The binder covered a stretch of β-sheet and adjoining loops on bacterial single-stranded DNA-binding protein, where a hydrophobic patch lay among polar and charged side chains. All structures and binding outcomes described here were computed, not measured.

Target sequence: MQKGSVNKVVLIGHLGGNPESRFTPSGAAVANFTLATNESWKDSNGEIQDKTEWHRCVMFGKSAELAGDLLKKGQLIYTEGKLQTRNWEDNNGVKRYTTEVVCEQFTMLGRKMESNNSPSQPMNQQNAGPSTEEIDDDLPF

Starting 63-residue minibinder: SEELFDRVYNGELSKQEIYNELVRLRRERPEYVNADMPLERMSEKDLIMYAGYVLATIILAEQ

A model of the two together, with the target as the first chain:
């Protein structure tokens, strides 16, 4: 077989909607969803510009079962996969191309909400009782 | 379609059987199987992955 090429996609982005899922008789899952990635920059006038790219994601197997169970619109995820393009002809004879990311895995990202009485300030003097433990569990990846 | 997906996913089909099913799908459902996909030259691993993708997209598109 041929070697020397790479087809790999890595994305971090937010779901555009809840996944659409189906299950087979054996319990295997298939799912699709869209994923938004954003880019912002300042232009030469100092004004903030934004661009959003939408990715069509397809998933099957165990990861698709998890995606259907766990992911909701707006969820931030990391995912890895491969590009696949299919072509077809619409009713007007125009060739169309659909490129999808076939995702092989995902990881949910986000911050766990926690009280952060960090040392910046003890509070009041009378009412002692900050009993927070710090949980510093960031998942940048 | 769903039964075929299960057979592919569970490793129940040989390389030749997967190839034959993809050729049939290319003929019957050309919107899901690229006409120029070099099915004859693909490894078993690549055929399994492509078949999974094709069948998943069909399953998700059908009501």
């Amino acid at each position: 077989m041929q070697k020397g090429s790479v087809n790999k996609v890595v994305l971090i982005g937010h779901l555009g909607g809840n996944p659409e899922s189906r299950f087979t008789p054996s319990g295997a899952a298939v799912a699709n969803f869209t994923l938004a990635t954003n880019e912002s920059w300042k232009d030469s006038n100092g004004e903030i510009q934004d661009k959003t790219e939408w990715h069509r994601c397809v998933m099957f197997g165990k990861s698709a079962e998890l995606a259907g169970d766990l992911l909701k619109k707006g969820q931030l995820i990391y995912t890895e996969g491969k590009l696949q393009t299919r072509n077809w002809e619409d009713n007007n004879g125009v060739k169309r191309y659909t490129t999808e990311v076939v995702c092989e895995q995902f990881t949910m990202l986000g911050r766990k909400m926690e009280s952060n009485n960090s040392p910046s300030q003890p509070m009041n003097q009378q009412n002692a009782g900050p009993s927070t433990e710090e949980i510093d569990d960031d998942l940048p990846f | 379609s769903e039964e075929l997906f299960d057979r592919v996913y569970n490793g129940e089909l040989s390389k030749q059987e997967i190839y034959n099913e993809l050729v049939r799908l290319r003929r019957e459902r050309p919107e899901y199987v690229n006409a120029d996909m070099p099915l004859e030259r693909m490894s078993e691993k690549d055929l399994i992955m492509y078949a999974g993708y094709v069948l998943a997209t069909i399953i998700l598109a059908e009501q």

The binder's first helix lay against the target segment from Thr24 to Val30 and reached target Phe60. Its third helix crossed target Val30, Val58, Phe60 and Val102, while a binder loop met the target strand around Trp88. Each candidate was made from, and compared with, the incumbent, the best design so far. Residues below belong to the binder unless assigned to the target.

## Candidate 1

The mutations were Asn34 to Lys, Arg41 to Glu and Leu60 to Val. Asn34 had hydrogen-bonded to the backbone of target Thr85 and Asn87, Arg41 had grazed target Met1, and Leu60 had rested on target Ser21, Val30, Ala31 and Asn32. Predicted affinity decreased, and no reliable pose emerged. Lost hydrogen bonds or valine's shorter reach may have contributed.

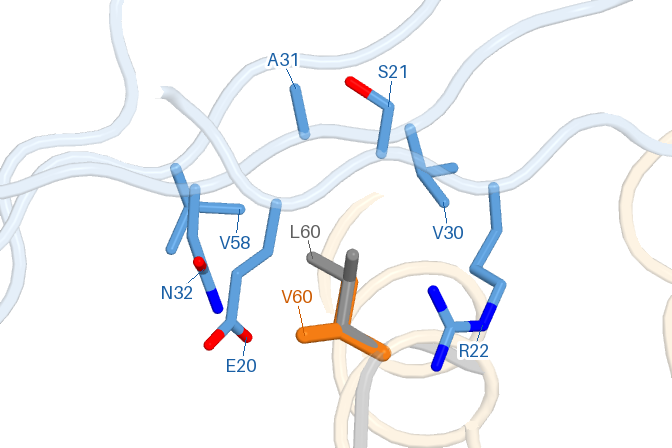
Leu60 to Val, overlaid on the incumbent's pose near target Val30, Ala31 and Asn32, with the old side chain gray, the new one orange and target residues blue. Throughout, dashed lines are the polar contacts of just the one model drawn; the text goes by what most predictions agree on, which may be fewer bonds.

## Candidate 2

The third helix received Ile48 to Arg and Thr57 to Ile. Only Thr57 had held a steady contact, with target Val58. This candidate came out far behind in the prediction. It could not be placed with confidence, leaving the cause unresolved.

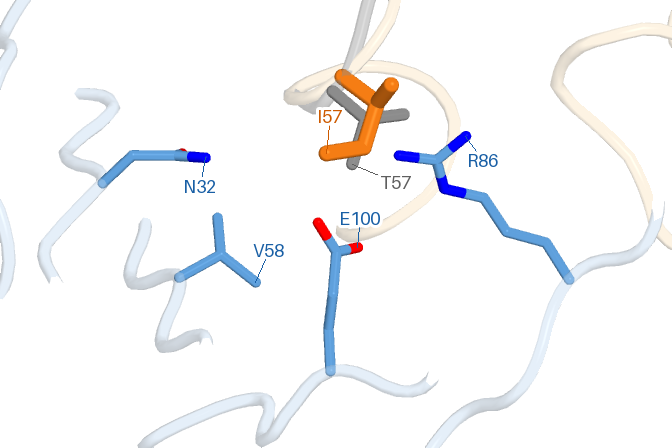
Thr57 to Ile beside target Val58 and Arg86.

## Candidate 3

Thr57 to Ile was combined with Glu2 to Asp and Arg27 to Lys. Thr57 had touched target Val58 and Glu2 target Thr24 and Pro25, while Arg27 lay off the interface. Computed binding went up, and all three mutations were kept. Asp2 touched only target Pro25, whereas Ile57 reached target Arg86 as well as Val58. The larger nonpolar side chain plausibly packed better, although its effect was not isolated.

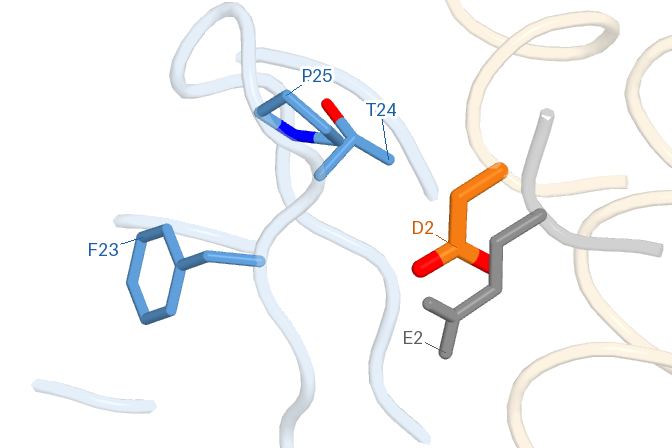
Glu2 to Asp near target Thr24 and Pro25.

## Candidate 4

Arg41 to Gln and Ile48 to Arg altered residues without steady contacts, and Gly52 to Leu replaced a third-helix residue that had brushed target Phe60. The calculation strongly disfavored the combination. No dependable pose was available to explain why.

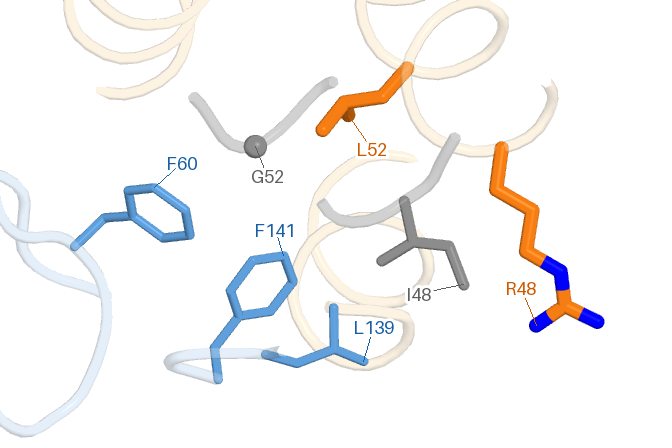
Ile48 to Arg and Gly52 to Leu, overlaid on the incumbent's pose near target Phe60, Leu139 and Phe141.

## Candidate 5

Arg41 to Gln, off the interface, and Gly52 to Leu, beside target Phe60, were repeated with Ile48 unchanged. The pair outperformed the incumbent in silico and was carried forward, implicating Arg48 in the preceding loss. Leu52 took over from Ala56 against target Phe60, while Asn34 gained contact with target Arg86 and Tyr53 with target Val58. Leucine may have covered the aromatic ring and steadied the helix, though Gln41 could also have mattered.

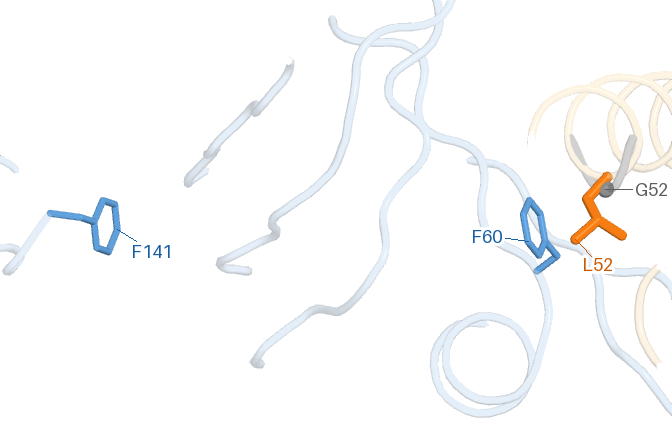
Gly52 to Leu with target Phe60 and Phe141.

## Candidate 6

This candidate carried Tyr32 to Glu and Ala56 to Phe. Tyr32, in a loop, had skimmed target Arg86, and Ala56 had sat against target Val30. Predicted affinity decreased sharply, and the pose was uncertain. A phenyl ring may have been too bulky where the helix approached the sheet.

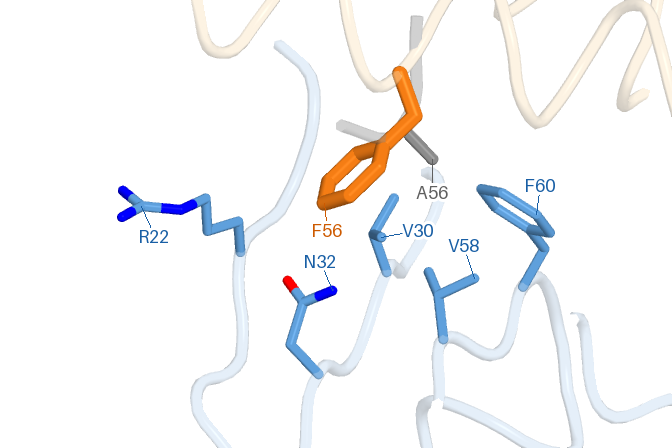
Ala56 to Phe among target Val30, Val58 and Phe60.

## Candidate 7

Glu3 to Ile, in the first helix, accompanied Ile48 to Arg. Neither original residue had engaged the target consistently. Computed binding went down steeply. The replacements made no steady contact either, and Asn34's separation from target Arg86 seemed too small a change to explain the drop.

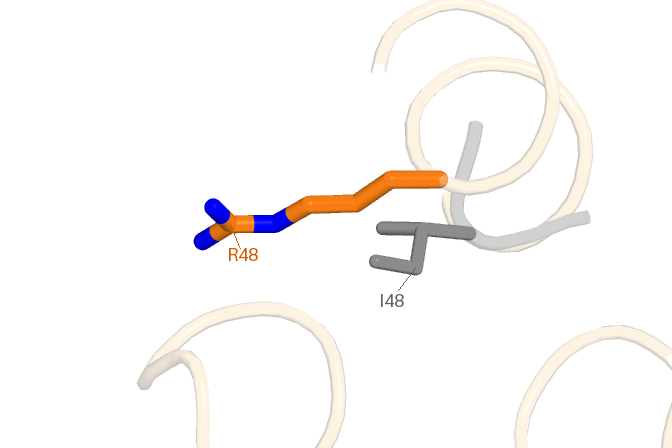
Ile48 to Arg, with no target residue near enough to show.

## Candidate 8

Asn10 to Gly removed a side chain that had grazed target Ser26, while Asn20 to Asp and Glu28 to Asn changed second-helix residues outside the interface. The candidate underperformed by a wide margin in silico. None of the new residues engaged the target, but Asn34 lost its packing with target Arg86 and Tyr50 with target Gln84, suggesting an indirect effect.

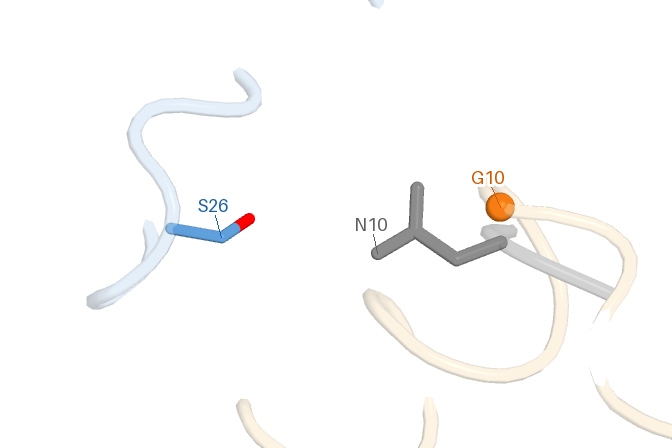
Asn10 to Gly near target Ser26.

## Candidate 9

Glu3 to Ile, Asn10 to Gly and Ile48 to Arg were brought together. Of the old residues, only Asn10 had touched the target, lightly, at Ser26. The candidate came out ahead in the prediction and became the incumbent. Ile3 just reached target Pro25, and Gly10 and Arg48 had no steady partners. Gly10 alone distinguished this design from candidate 7, yet it had also appeared in the disfavored candidate 8. Its benefit apparently depended on context, in a way the contacts did not explain.

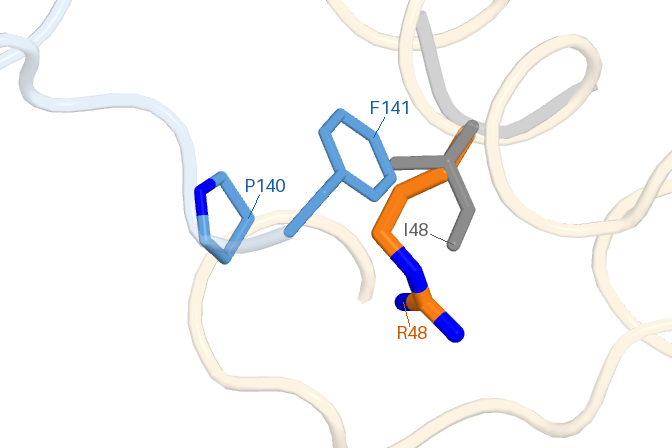
Ile48 to Arg with target Pro140 and Phe141.

## Candidate 10

Gly10 to Asn and Arg48 to Lys, at positions lacking steady contacts, joined Ile57 to Thr, where isoleucine had packed against target Val58 and Arg86. Predicted affinity decreased greatly. Asn10 brushed target Ser26, Thr57 kept only target Val58, and the binder shifted. Asp2 lost a contact it had by then formed with target Thr24, and Asn34 its hydrogen bond to the backbone of target Asn87. This was consistent with Ile57 helping to seat the binder.

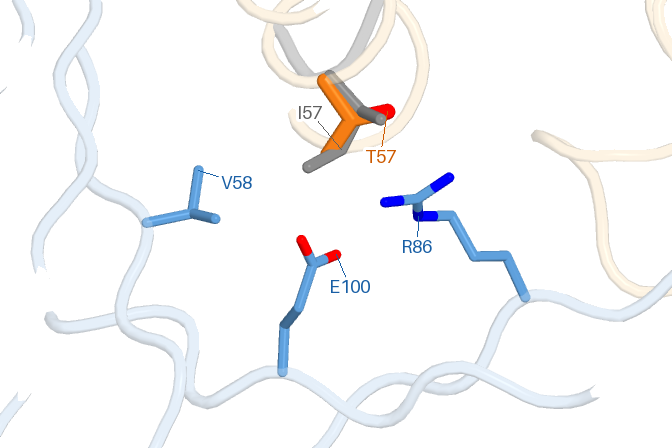
Ile57 to Thr beside target Val58, Arg86 and Glu100.

## Candidate 11

The mutations were Asp6 to Asn, Tyr9 to Gln and Glu31 to Asp. Asp6 had hydrogen-bonded to target Thr24 and Ser26, Tyr9 had covered target Ala28 and Gly61, and Glu31 had leaned on target Trp88. The set was heavily disfavored by the calculation. Asp31 preserved its contact, but Asn6 lost target Thr24, as did Phe5, and Gln9 only skimmed target Gly61. The first helix probably fitted less snugly.

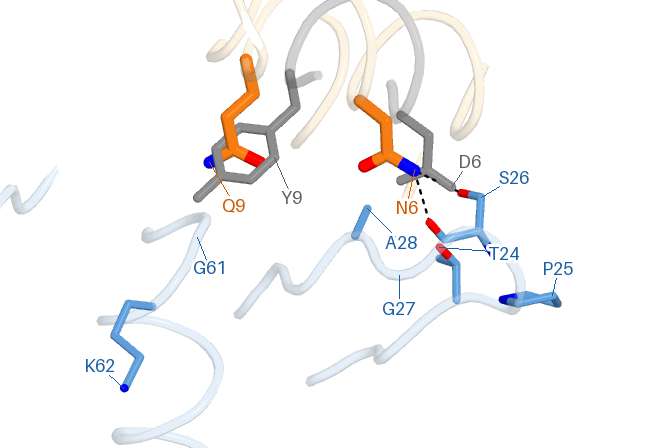
Asp6 to Asn and Tyr9 to Gln near target Thr24, Ser26, Ala28 and Gly61.

## Candidate 12

Lys45 to Met, off the interface, was paired with Tyr53 to His. Tyr53 had lain across target Val58, Gln84 and Val102 and hydrogen-bonded to target Arg86 and Glu100. Computed binding went down substantially. Met45 found no partner. His53 kept the hydrogen bond to target Glu100 but no longer packed against it, and lost target Arg86 entirely. The smaller ring likely could not span this site.

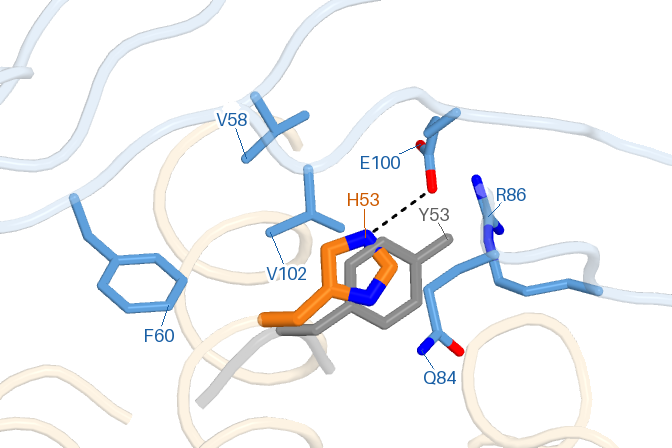
Tyr53 to His among target Val58, Gln84, Arg86 and Glu100.

## Candidate 13

Gly10 to Asn, Gln41 to Arg and Arg48 to Lys all replaced residues without persistent target contacts. The result fell far behind in the prediction. Asn10 lightly touched target Ser26, and Gln63 parted from target Arg22, but neither change clearly accounted for the loss.

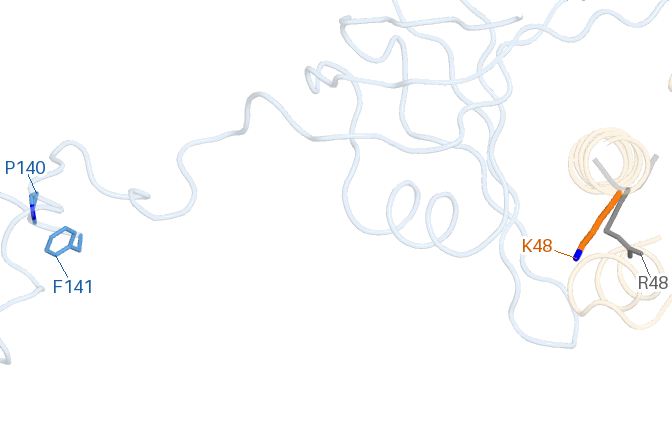
Arg48 to Lys with target Pro140 and Phe141.

## Candidate 14

Lys45 to Gln and Tyr50 to Lys both fell in the third helix. Lys45 had lacked a partner, whereas Tyr50 had rested on target Gln84. The candidate underperformed in silico. Gln45 stayed free, and Lys50 hydrogen-bonded to target Gln84, perhaps a poor exchange for aromatic packing given lysine's flexibility.

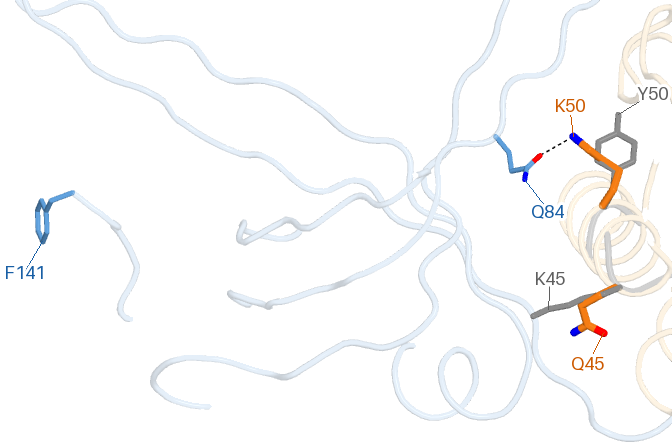
Tyr50 to Lys and Lys45 to Gln with target Gln84 and Phe141.

## Candidate 15

Asp6 to Trp, Glu31 to Asp and Leu60 to Gln were made together. Asp6 had hydrogen-bonded to target Thr24 and Ser26, Glu31 had met target Trp88, and Leu60 had covered target Val30, Ala31 and Asn32. Predicted affinity decreased markedly, with no trustworthy pose. Tryptophan probably could not replace the carboxylate's hydrogen bonds, and glutamine may have suited the largely nonpolar patch poorly.

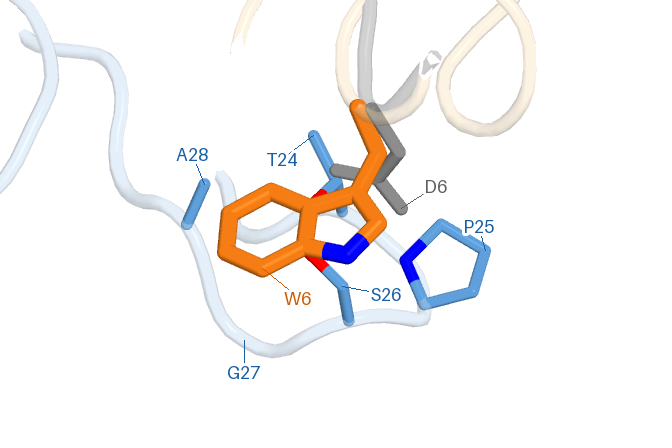
Asp6 to Trp, overlaid on the incumbent's pose near target Thr24, Pro25 and Ser26.

## Candidate 16

This candidate combined Tyr9 to Asn, Tyr50 to Glu and Leu60 to Phe. Tyr9 had contacted target Ala28 and Gly61, Tyr50 target Gln84, and Leu60 the target strand from Val30 to Asn32. The calculation disfavored it strongly and left its placement unresolved. Removing both tyrosine rings or crowding position 60 could have been responsible.

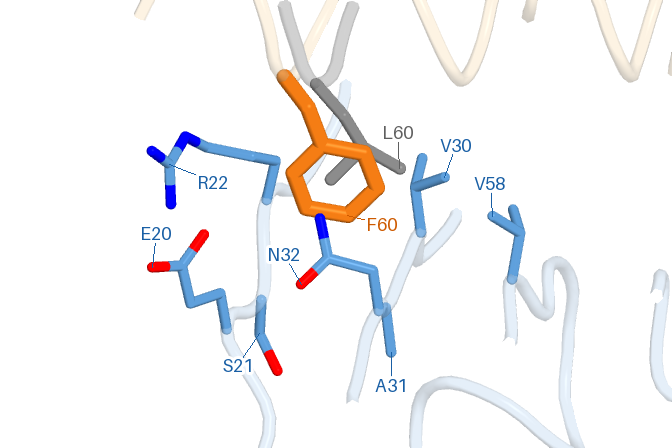
Leu60 to Phe near target Arg22, Val30 and Asn32.

## Candidate 17

The mutations were Phe5 to Tyr, Asp6 to Glu and Arg48 to Met. Phe5 had nestled among target Thr24, Ala28, Val30 and Phe60, Asp6 had bonded to target Thr24 and Ser26, and Arg48 had lacked a steady partner. Computed binding went down sharply. Yet Tyr5 and Glu6 retained those contacts, and Tyr5 added hydrogen bonds to the backbone of target Ala29 and Gly61. Met48 remained free, Ala56 regained target Phe60, and Asp2 lost target Pro25. The contacts offered little explanation, although burying a hydroxyl or ordering a longer side chain can be costly.

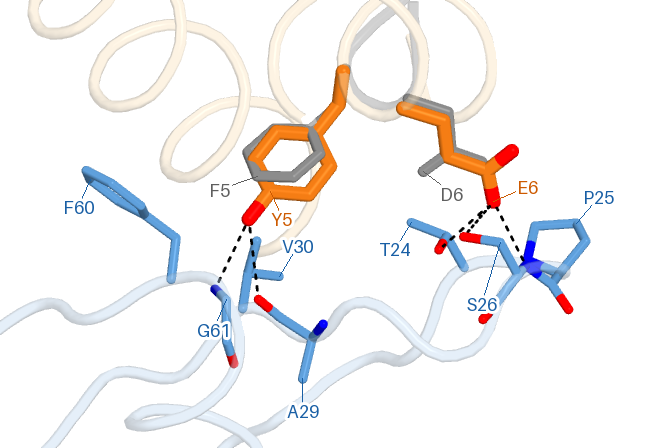
Phe5 to Tyr and Asp6 to Glu with target Thr24, Ser26, Ala29, Phe60 and Gly61.

## Candidate 18

Phe5 to Gln came with Arg48 to Phe and Ile59 to Leu. Phe5 had occupied the patch around target Val30 and Phe60, Arg48 had made no lasting contact, and Ile59 had touched target Arg22 and Val30. The candidate came out far behind in the prediction and had no reliable pose. Loss of the Phe5 ring was a plausible cause, though not an isolated one.

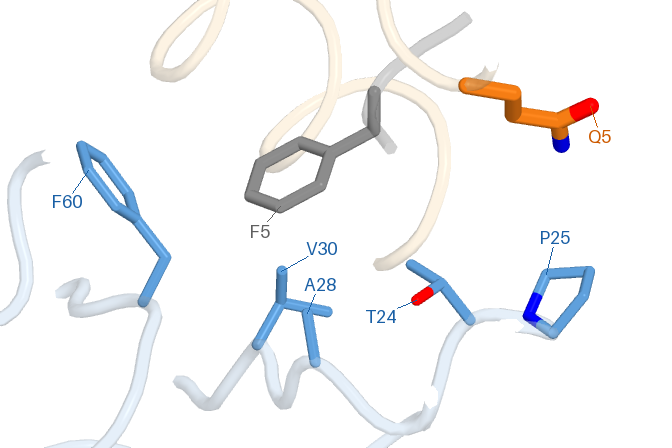
Phe5 to Gln, overlaid on the incumbent's pose near target Thr24, Ala28, Val30 and Phe60.

## The resulting design and the target's preferences

Candidate 9 was the best design overall, with predicted binding far better than at the start. It carried Glu2 to Asp, Glu3 to Ile, Asn10 to Gly, Arg27 to Lys, Arg41 to Gln, Ile48 to Arg, Gly52 to Leu and Thr57 to Ile, and its interface was modelled with confidence.

Final sequence: SDILFDRVYGGELSKQEIYNELVRLRKERPEYVNADMPLEQMSEKDLRMYALYVLAIIILAEQ

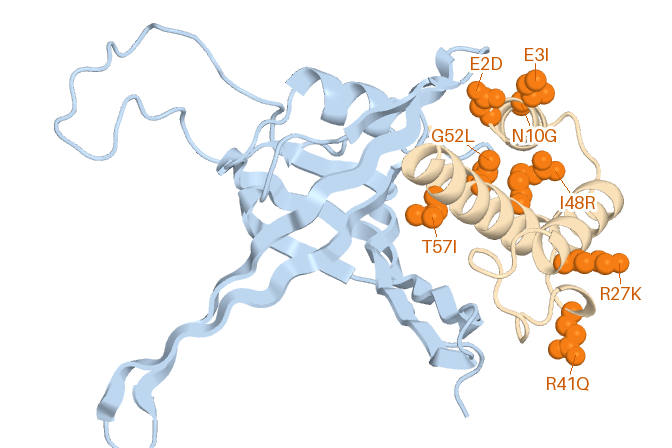
The final complex, with the target pale blue, the binder pale orange and side chains that differ from the start as orange spheres.

The predictions favored nonpolar coverage of target Val30, Val58 and Phe60, supplied by an aromatic Phe5, aliphatic Leu52, Ile57, Ile59 and Leu60, and a small Ala56. Around this core they favored well-placed hydrogen bonds: a short acidic Asp6 for target Thr24 and Ser26, the Asn34 amide for the backbone of target Thr85 and Asn87, and Tyr53 for target Arg86 and Glu100. Tyr9 and Tyr50 added aromatic packing at the edges.

Because mutations came in groups, these preferences remain inferences, and Gly10 and Arg48 were favored only in a particular combination. The predictions argued against added bulk at positions 6, 56 and 60, polar replacements at 5, 57 and 60, and exchanging the interface tyrosines for smaller or charged residues.